# Minibinder mutations against a Clostridiaceae DUF402 protein

The target was a DUF402 domain-containing protein from Clostridiaceae.

Target sequence: MKRKFADKENWIRVLKKRFKLTYIDNEDFKGYISAIYIDEVTDPLKKEVLGKQLLLADKGYLWMQQFPQGKNYALTTMVNDKKEIIQWYFDICREPRINRKGIPYFDDLYLDIVVLPRGELVILDGDELEEAFKKGDVTEVEYKLAWDETKKLVKEINEGKNNILNSSKQYLDYIEKL

Starting binder sequence: MKKKAKLLDDVPPYDKNGKPMVLVFFEDDNGRERVVQAPADDPRLEELRKNGELPLEDLESFSFSSSSF

Predicted starting complex, target first:
């Protein structure tokens, strides 16, 4: 189980970045929103998703994260240098927290959900969670939590009722004006 | 031996190659709740929908795409 931080201090690929952080308390979203503006990389980040190679991080790209209060996921909205959303990436995790420095973080529960702009949905790393569960690296409670949250998210996304996803474009506009 | 299993099939997820998949939830021989992916067109899914169960070996033959960010 890996702990991930909003400011991404250990992201070796990104040589130069700018970081913004704000707190939102609205009816559609309550929690922290961060942005990493990627100014320089060692290599572009390419990943194959649904048979397509996607460029996910390069100079001029933006990764916005929403850390919802009371949820067992965080959402990363990955945006290219033309301000187009490339994908939405949900980390399934223990409820996001904030450290003494005021930086949001969460403990990752392996499962991820990728949503593409056309609406395709992919669940990733179920085999990693299964292996961690068999080895005792996650508890039965954590295994069930991860799958229960994933099942709920898939239903909400497919029905167009996930407020975190649905508000992401609004908060992209908001964080850009800060 | 047959195990009760449950589908999540409102809109299937895809594997990394773009093949439509569905989630199948079941309890294994150790009493642990497990989740696997099956191709959406697997003919055994009709038996699952009808009877609410599949043989354990069929459930365990389903697998995930392994890929991480």

All structures and effects described here were computed, and none has been confirmed by experiment.

## The binder's fourth strand and the loop around position 13

The first mutant, E33R, ranked lower than the starting design. It reversed a charge on the binder's fourth strand, replacing a carboxylate with a longer, positive side chain. Neither sequence could be placed on the target with confidence, so the result could not be traced to a contact. The starting design remained the running best.

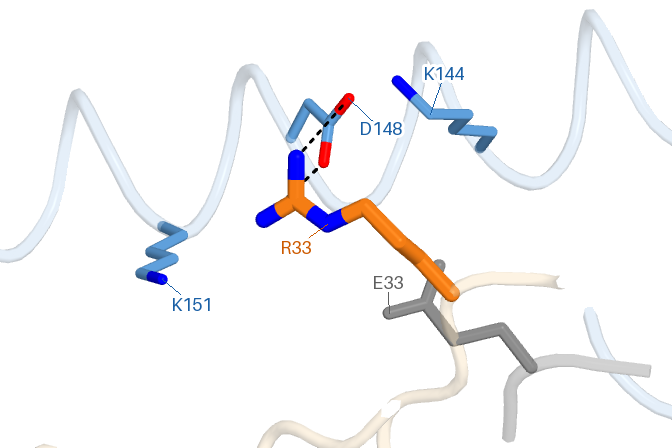
Close-up of E33R with target residues K144, D148 and K151, showing the old side chain in gray, the new one in orange and the target's residues in blue. Only one of the repeated predictions is pictured each time, with dashes for its possible hydrogen bonds; the description keeps to bonds found in a majority of the models.

P13F, in a binder loop, produced a large increase in predicted affinity. With proline there, the binder had no reliable placement. With phenylalanine, it settled with the new ring against I123, on a strand of the target. A broad hydrophobic side chain suits an aliphatic partner like isoleucine, and removing proline also frees a backbone NH and relaxes the loop's geometry. Either effect may have helped. P13F became the running best.

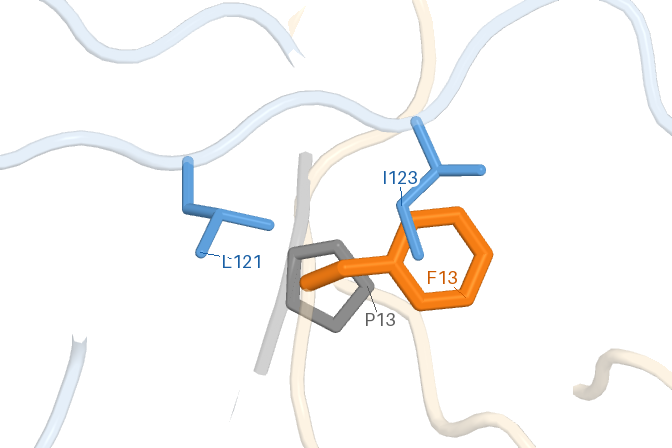
Close-up of P13F with target residues L121 and I123.

D10V, earlier in the same loop, weakened predicted binding. Neither aspartate nor valine kept a steady contact with the target, but the neighboring binder residue V11 lost its packing against the target's K155. This suggested an indirect effect: valine branches close to the backbone and may have favored a different loop shape. The mutation was dropped.

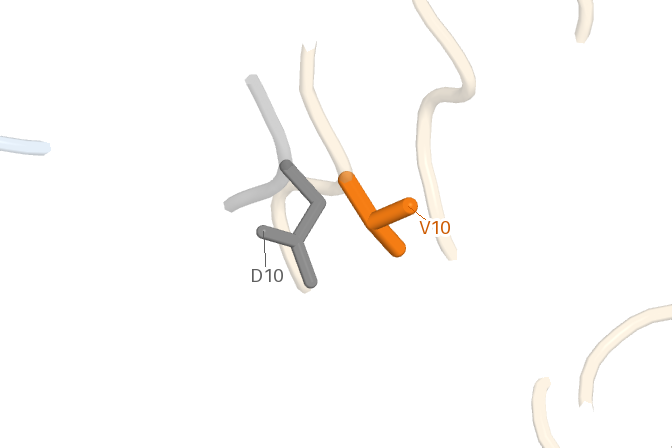
Close-up of D10V, with no target residue near enough to be drawn.

F13L underperformed the running best in silico. Leucine touched the target's L121 as well as I123, and the binder shifted. Its K16 gained backbone hydrogen bonds with target L50 and G51, and its R32 met target E140, but its Y14 lost a backbone hydrogen bond to I123. The aromatic ring may have held the loop in better register with the target strand, a benefit the new contacts did not replace. F13 stayed.

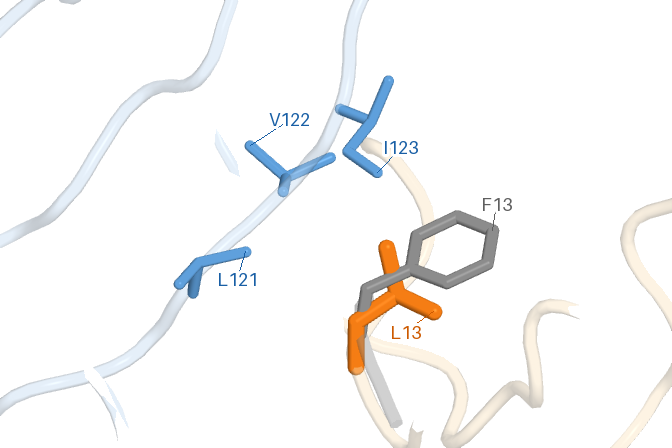
Close-up of F13L with target residues L121, V122 and I123.

With N17A, further along the loop, predicted binding was stronger. Asparagine had only grazed the target's L50, and alanine only grazed G51, so position 17 itself offered little either way. The clearer change was next door, where the binder's K16 began to pack against target L124. Trimming a polar side chain may have let the loop settle closer. N17A joined P13F in the running best.

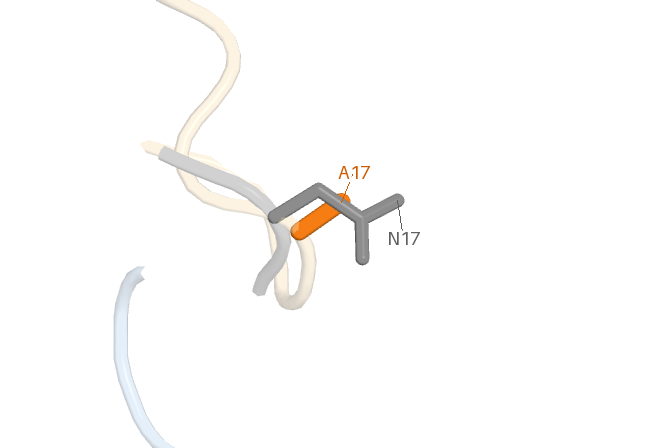
Close-up of N17A, with no target residue near enough to be drawn.

## Binder positions near the target helix from Y143 to N158

The double mutant L8I+Q37L was inferior by the score. On the binder's second strand, L8 had made no steady contact, while isoleucine brushed the target's K151. On the fourth strand, Q37 had lightly touched target G126 and W147, and leucine kept only a light touch on W147. Neither mutation built substantial packing, and this mutant alone could not show which was responsible. The pair was not kept.

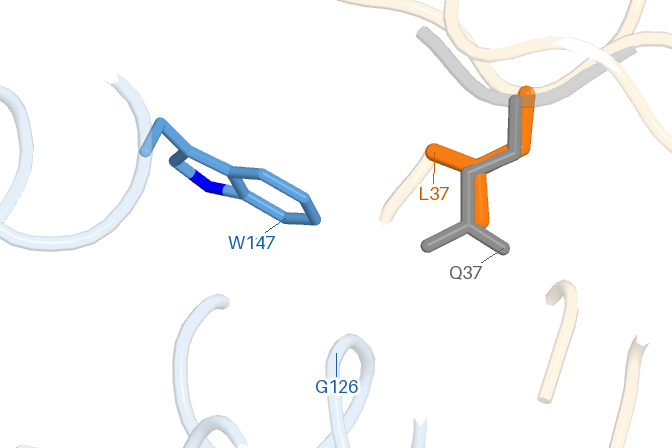
Close-up of Q37L with target residues G126 and W147.

D10V, now on the background containing N17A, caused a large decrease in predicted affinity. Position 10 again had no steady partner. The binder's V11 lost target K155 and packed instead against K151, one turn earlier on the helix. As before, the mutation seemed to act by displacing its neighbor, and it was discarded.

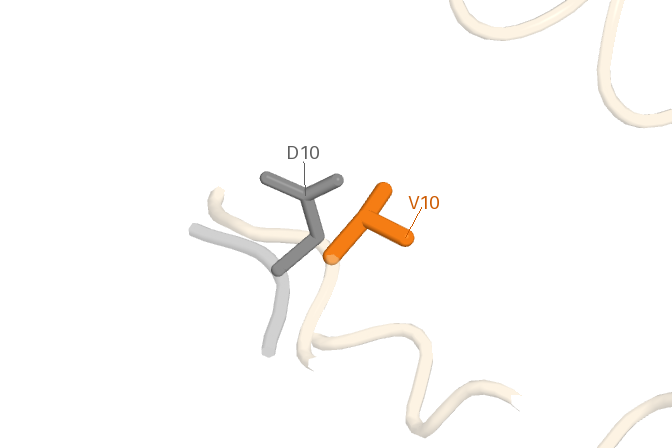
Close-up of D10V, without any target residue in drawing range.

V11G left predicted affinity about unchanged. Valine had packed against the target's V154 and K155, whereas glycine only skimmed V154 and N158. The binder moved, and its D9 lost salt bridges to target K151 and K155, along with its packing on K151. In exchange, the backbone of binder P12 hydrogen-bonded to N158, F13 reached L121, and R32 packed against F133. The gains apparently offset the losses, so the tie did not mean that valine had been idle. The running best kept V11.

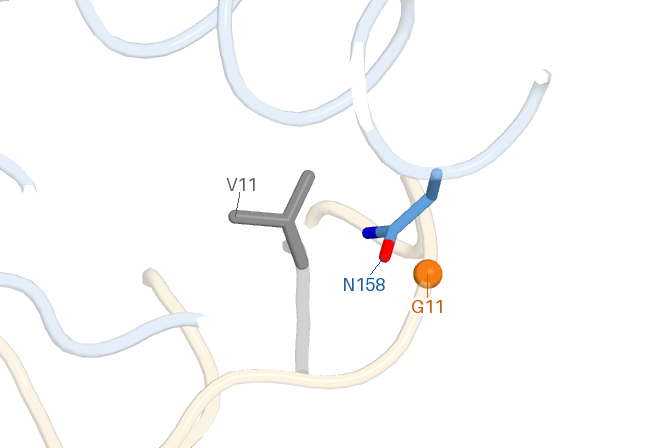
Close-up of V11G with target residue N158, the old binder superimposed on the new pose.

L8I on its own ranked about level with the running best. Moving the side chain's branch closer to the backbone preserved its size and hydrophobicity, and added only a glancing contact with the target's K151. That touch evidently counted for little, and L8 was retained.

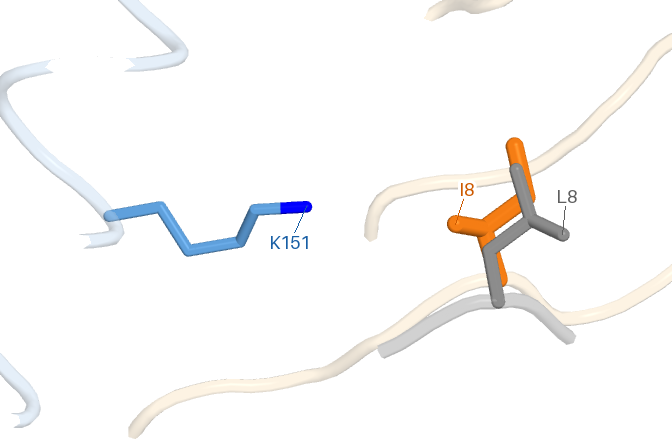
Close-up of L8I with target residue K151.

Q37L by itself lowered predicted affinity. Leucine packed against the target's W147, where glutamine had only brushed that ring and G126. A hydrophobic side chain on tryptophan would ordinarily look favorable, so the contacts did not explain the decline. The result did point to Q37L as the likelier cause of the loss with L8I+Q37L. The running best was unchanged.

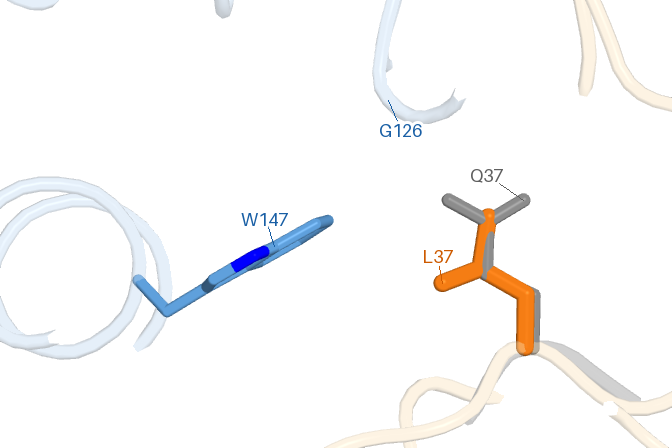
Close-up of Q37L with target residues G126 and W147.

D10V+E27F also ranked lower. E27F replaced an acid with an aromatic ring on the binder's third strand, but neither mutated position held a steady contact before or after. The binder's V11 again traded target K155 for K151, and its D9 lost the salt bridge to K151. The loss was milder than with D10V alone on this background, hinting that E27F offset part of it, though no contact showed how. Neither mutation was adopted from this mutant.

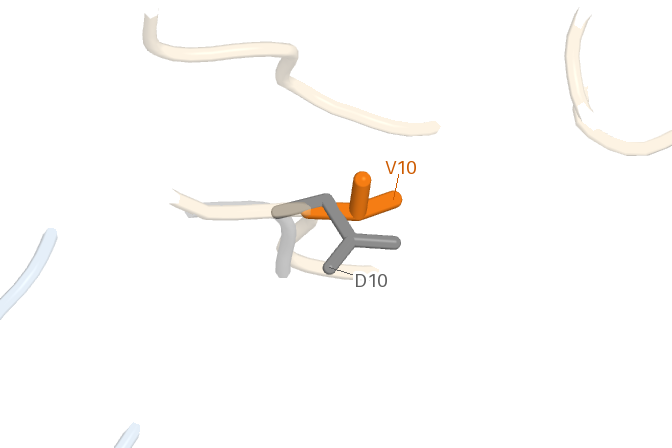
Close-up of D10V, with no target residue close enough to appear.

## The binder loop between the target's strand and helix

Predicted binding was weaker with Y14R. The binder's tyrosine had packed against target L50, E120 and L121, while its backbone hydrogen-bonded to the backbones of L121 and I123, much as neighboring strands pair in a sheet. Arginine lost that arrangement and made only faint contact with L121, V122 and I123, while binder V11 picked up target K151. Although arginine can make the same backbone bonds, the ring's packing was probably needed to hold them in place. Y14 stayed.

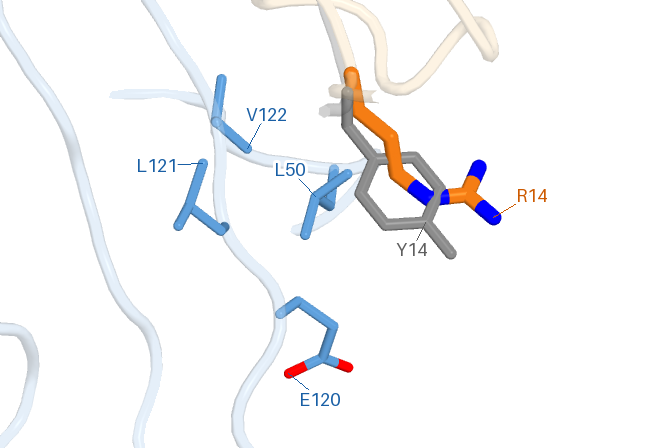
Close-up of Y14R with target residues L50, E120, L121 and V122.

L8I+D10V underperformed by a wide margin in silico. Isoleucine grazed the target's K151, and V10 had no steady partner. Once more the binder's V11 moved from K155 to K151, and D9 lost its salt bridge to K151. Since L8I alone had been neutral on this background and D10V alone very costly, D10V was the likely cause. The pair was rejected.

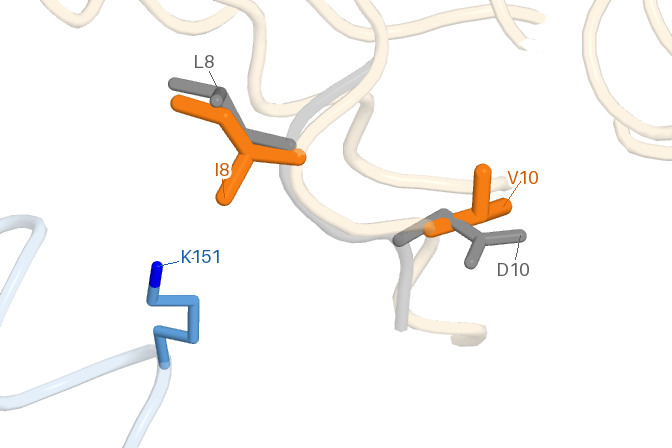
Close-up of L8I+D10V with target residue K151.

Y14K+K16E decreased predicted affinity. Like arginine, lysine at 14 gave up the tyrosine's packing and backbone bonds, barely reaching target L121, V122 and I123. Glutamate at 16 kept the contact with L124, added one with V122, and formed a backbone hydrogen bond with target L50. The pose shifted, with binder R34 forming a salt bridge to E130 and V11 packing against K151. The resemblance to Y14R suggested that losing the ring outweighed these gains, but neither mutation was tested alone. Both were set aside.

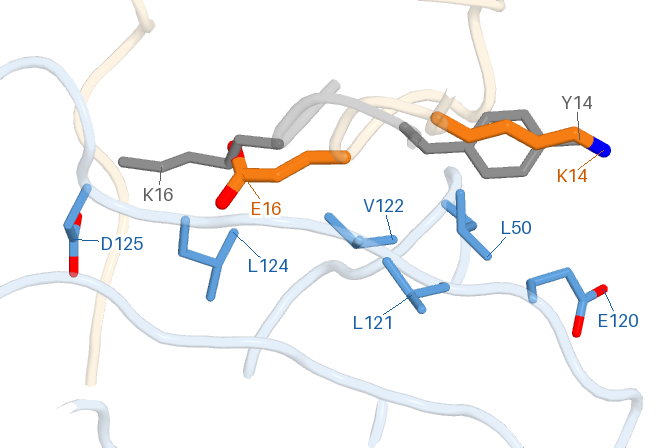
Close-up of Y14K+K16E with target residues L50, E120, L121, V122, L124 and D125.

## The binder's strands and the loop at position 30

N30D made no appreciable difference to predicted binding. It added a negative charge with almost no change in shape, in a binder loop where neither side chain steadily touched the target. With no partner to attract or repel, the charge apparently mattered little. The running best kept N30.

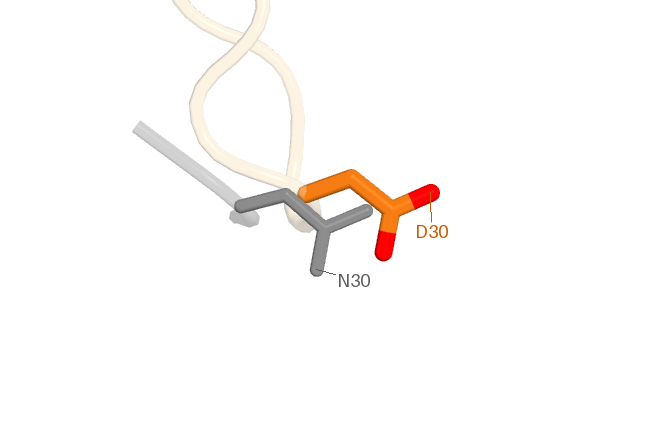
Close-up of N30D, with no target residue near enough to be drawn.

E27F+Q37L was far superior by the score. L37 packed against the target's W147, replacing glutamine's light contacts with G126 and W147, while position 27 still had no steady partner. The binder shifted, bringing its V11 against target N158, F13 against L121 and R32 against F133. Its D9 gave up packing on K151 and the salt bridges to K151 and K155.

Q37L alone had reached W147 yet ranked lower, so that contact was not sufficient. F27 may have altered the binder's own packing in a way that let leucine fit productively. E27F was never tested alone, however, so its separate effect remained unknown. Both mutations entered the running best.

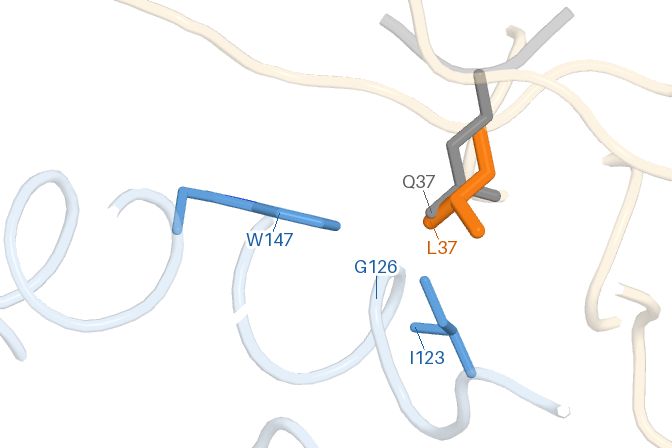
Close-up of Q37L with target residues I123, G126 and W147.

On this new background, L8I sharply decreased predicted affinity. Both leucine and isoleucine only grazed the target's K151, but the pose moved. Binder D9 regained packing on K151 and a salt bridge to K155, and binder F25 met W147. Meanwhile V11 lost target N158, and R32 lost F133 and E140. The previously neutral swap thus partly undid the new arrangement, perhaps because the tighter fit was less tolerant of a change in side-chain shape. L8 was kept.

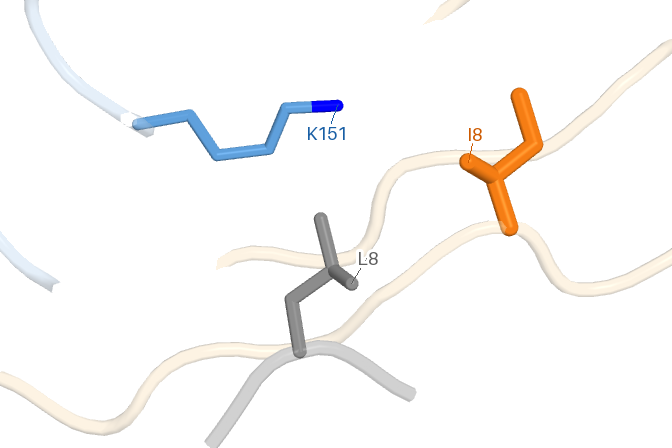
Close-up of L8I with target residue K151, the old binder superimposed on the new pose.

## The complex as a whole

The best design overall was P13F+N17A+E27F+Q37L. It ranked far higher than the starting design and had a confidently predicted interface.

Final binder sequence: MKKKAKLLDDVPFYDKAGKPMVLVFFFDDNGRERVVLAPADDPRLEELRKNGELPLEDLESFSFSSSSF

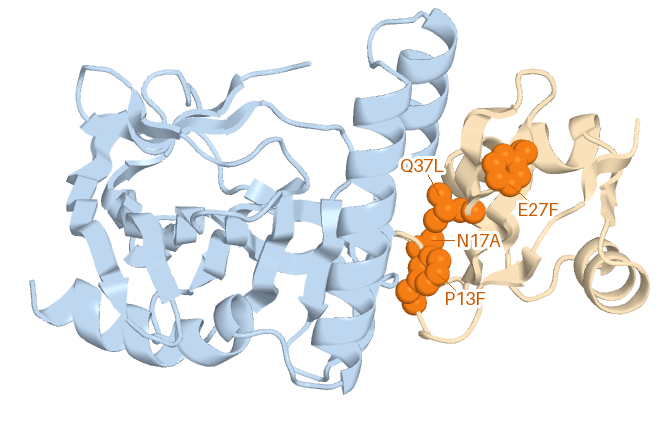
The whole final complex, with the target in pale blue, the binder in pale orange and the side chains that differ from the start as orange spheres.

## What the predictions favored

Along the target's strand at E120 to L124, the predictions favored aromatic packing combined with backbone pairing. Binder F13 covered L121 and I123, and outperformed both proline and leucine. Y14 packed against target L50 and E120 and hydrogen-bonded to the L121 and I123 backbones. K16 bonded to the backbone of L50 and lay against L124, with alanine preferred to asparagine beside it at 17.

On the target's helices, the favored design placed hydrophobic side chains at the center. Binder L23, V35 and L37 surrounded W147, with L37 favored only alongside F27, and V11 lay against V154, K155 and N158, although glycine had been tolerated there earlier. Polar contacts flanked this patch: binder E33 paired with K144, R34 with E130 and E60 with K134, while the V35 backbone bonded to Y143. R32 and R34 packed against target F133, and F64 against D127, E130 and E131. Most of these positions were never varied, and the like charges left between binder R34 and target K134, and binder E60 and target E130, also went untested.

The predictions disfavored long basic side chains in place of Y14, arginine at 33 in the starting design, valine at 10 and, in the final design, isoleucine at 8. They also gave little reason to protect binder D9's salt bridges at the expense of packing on the target's L121, F133 and N158.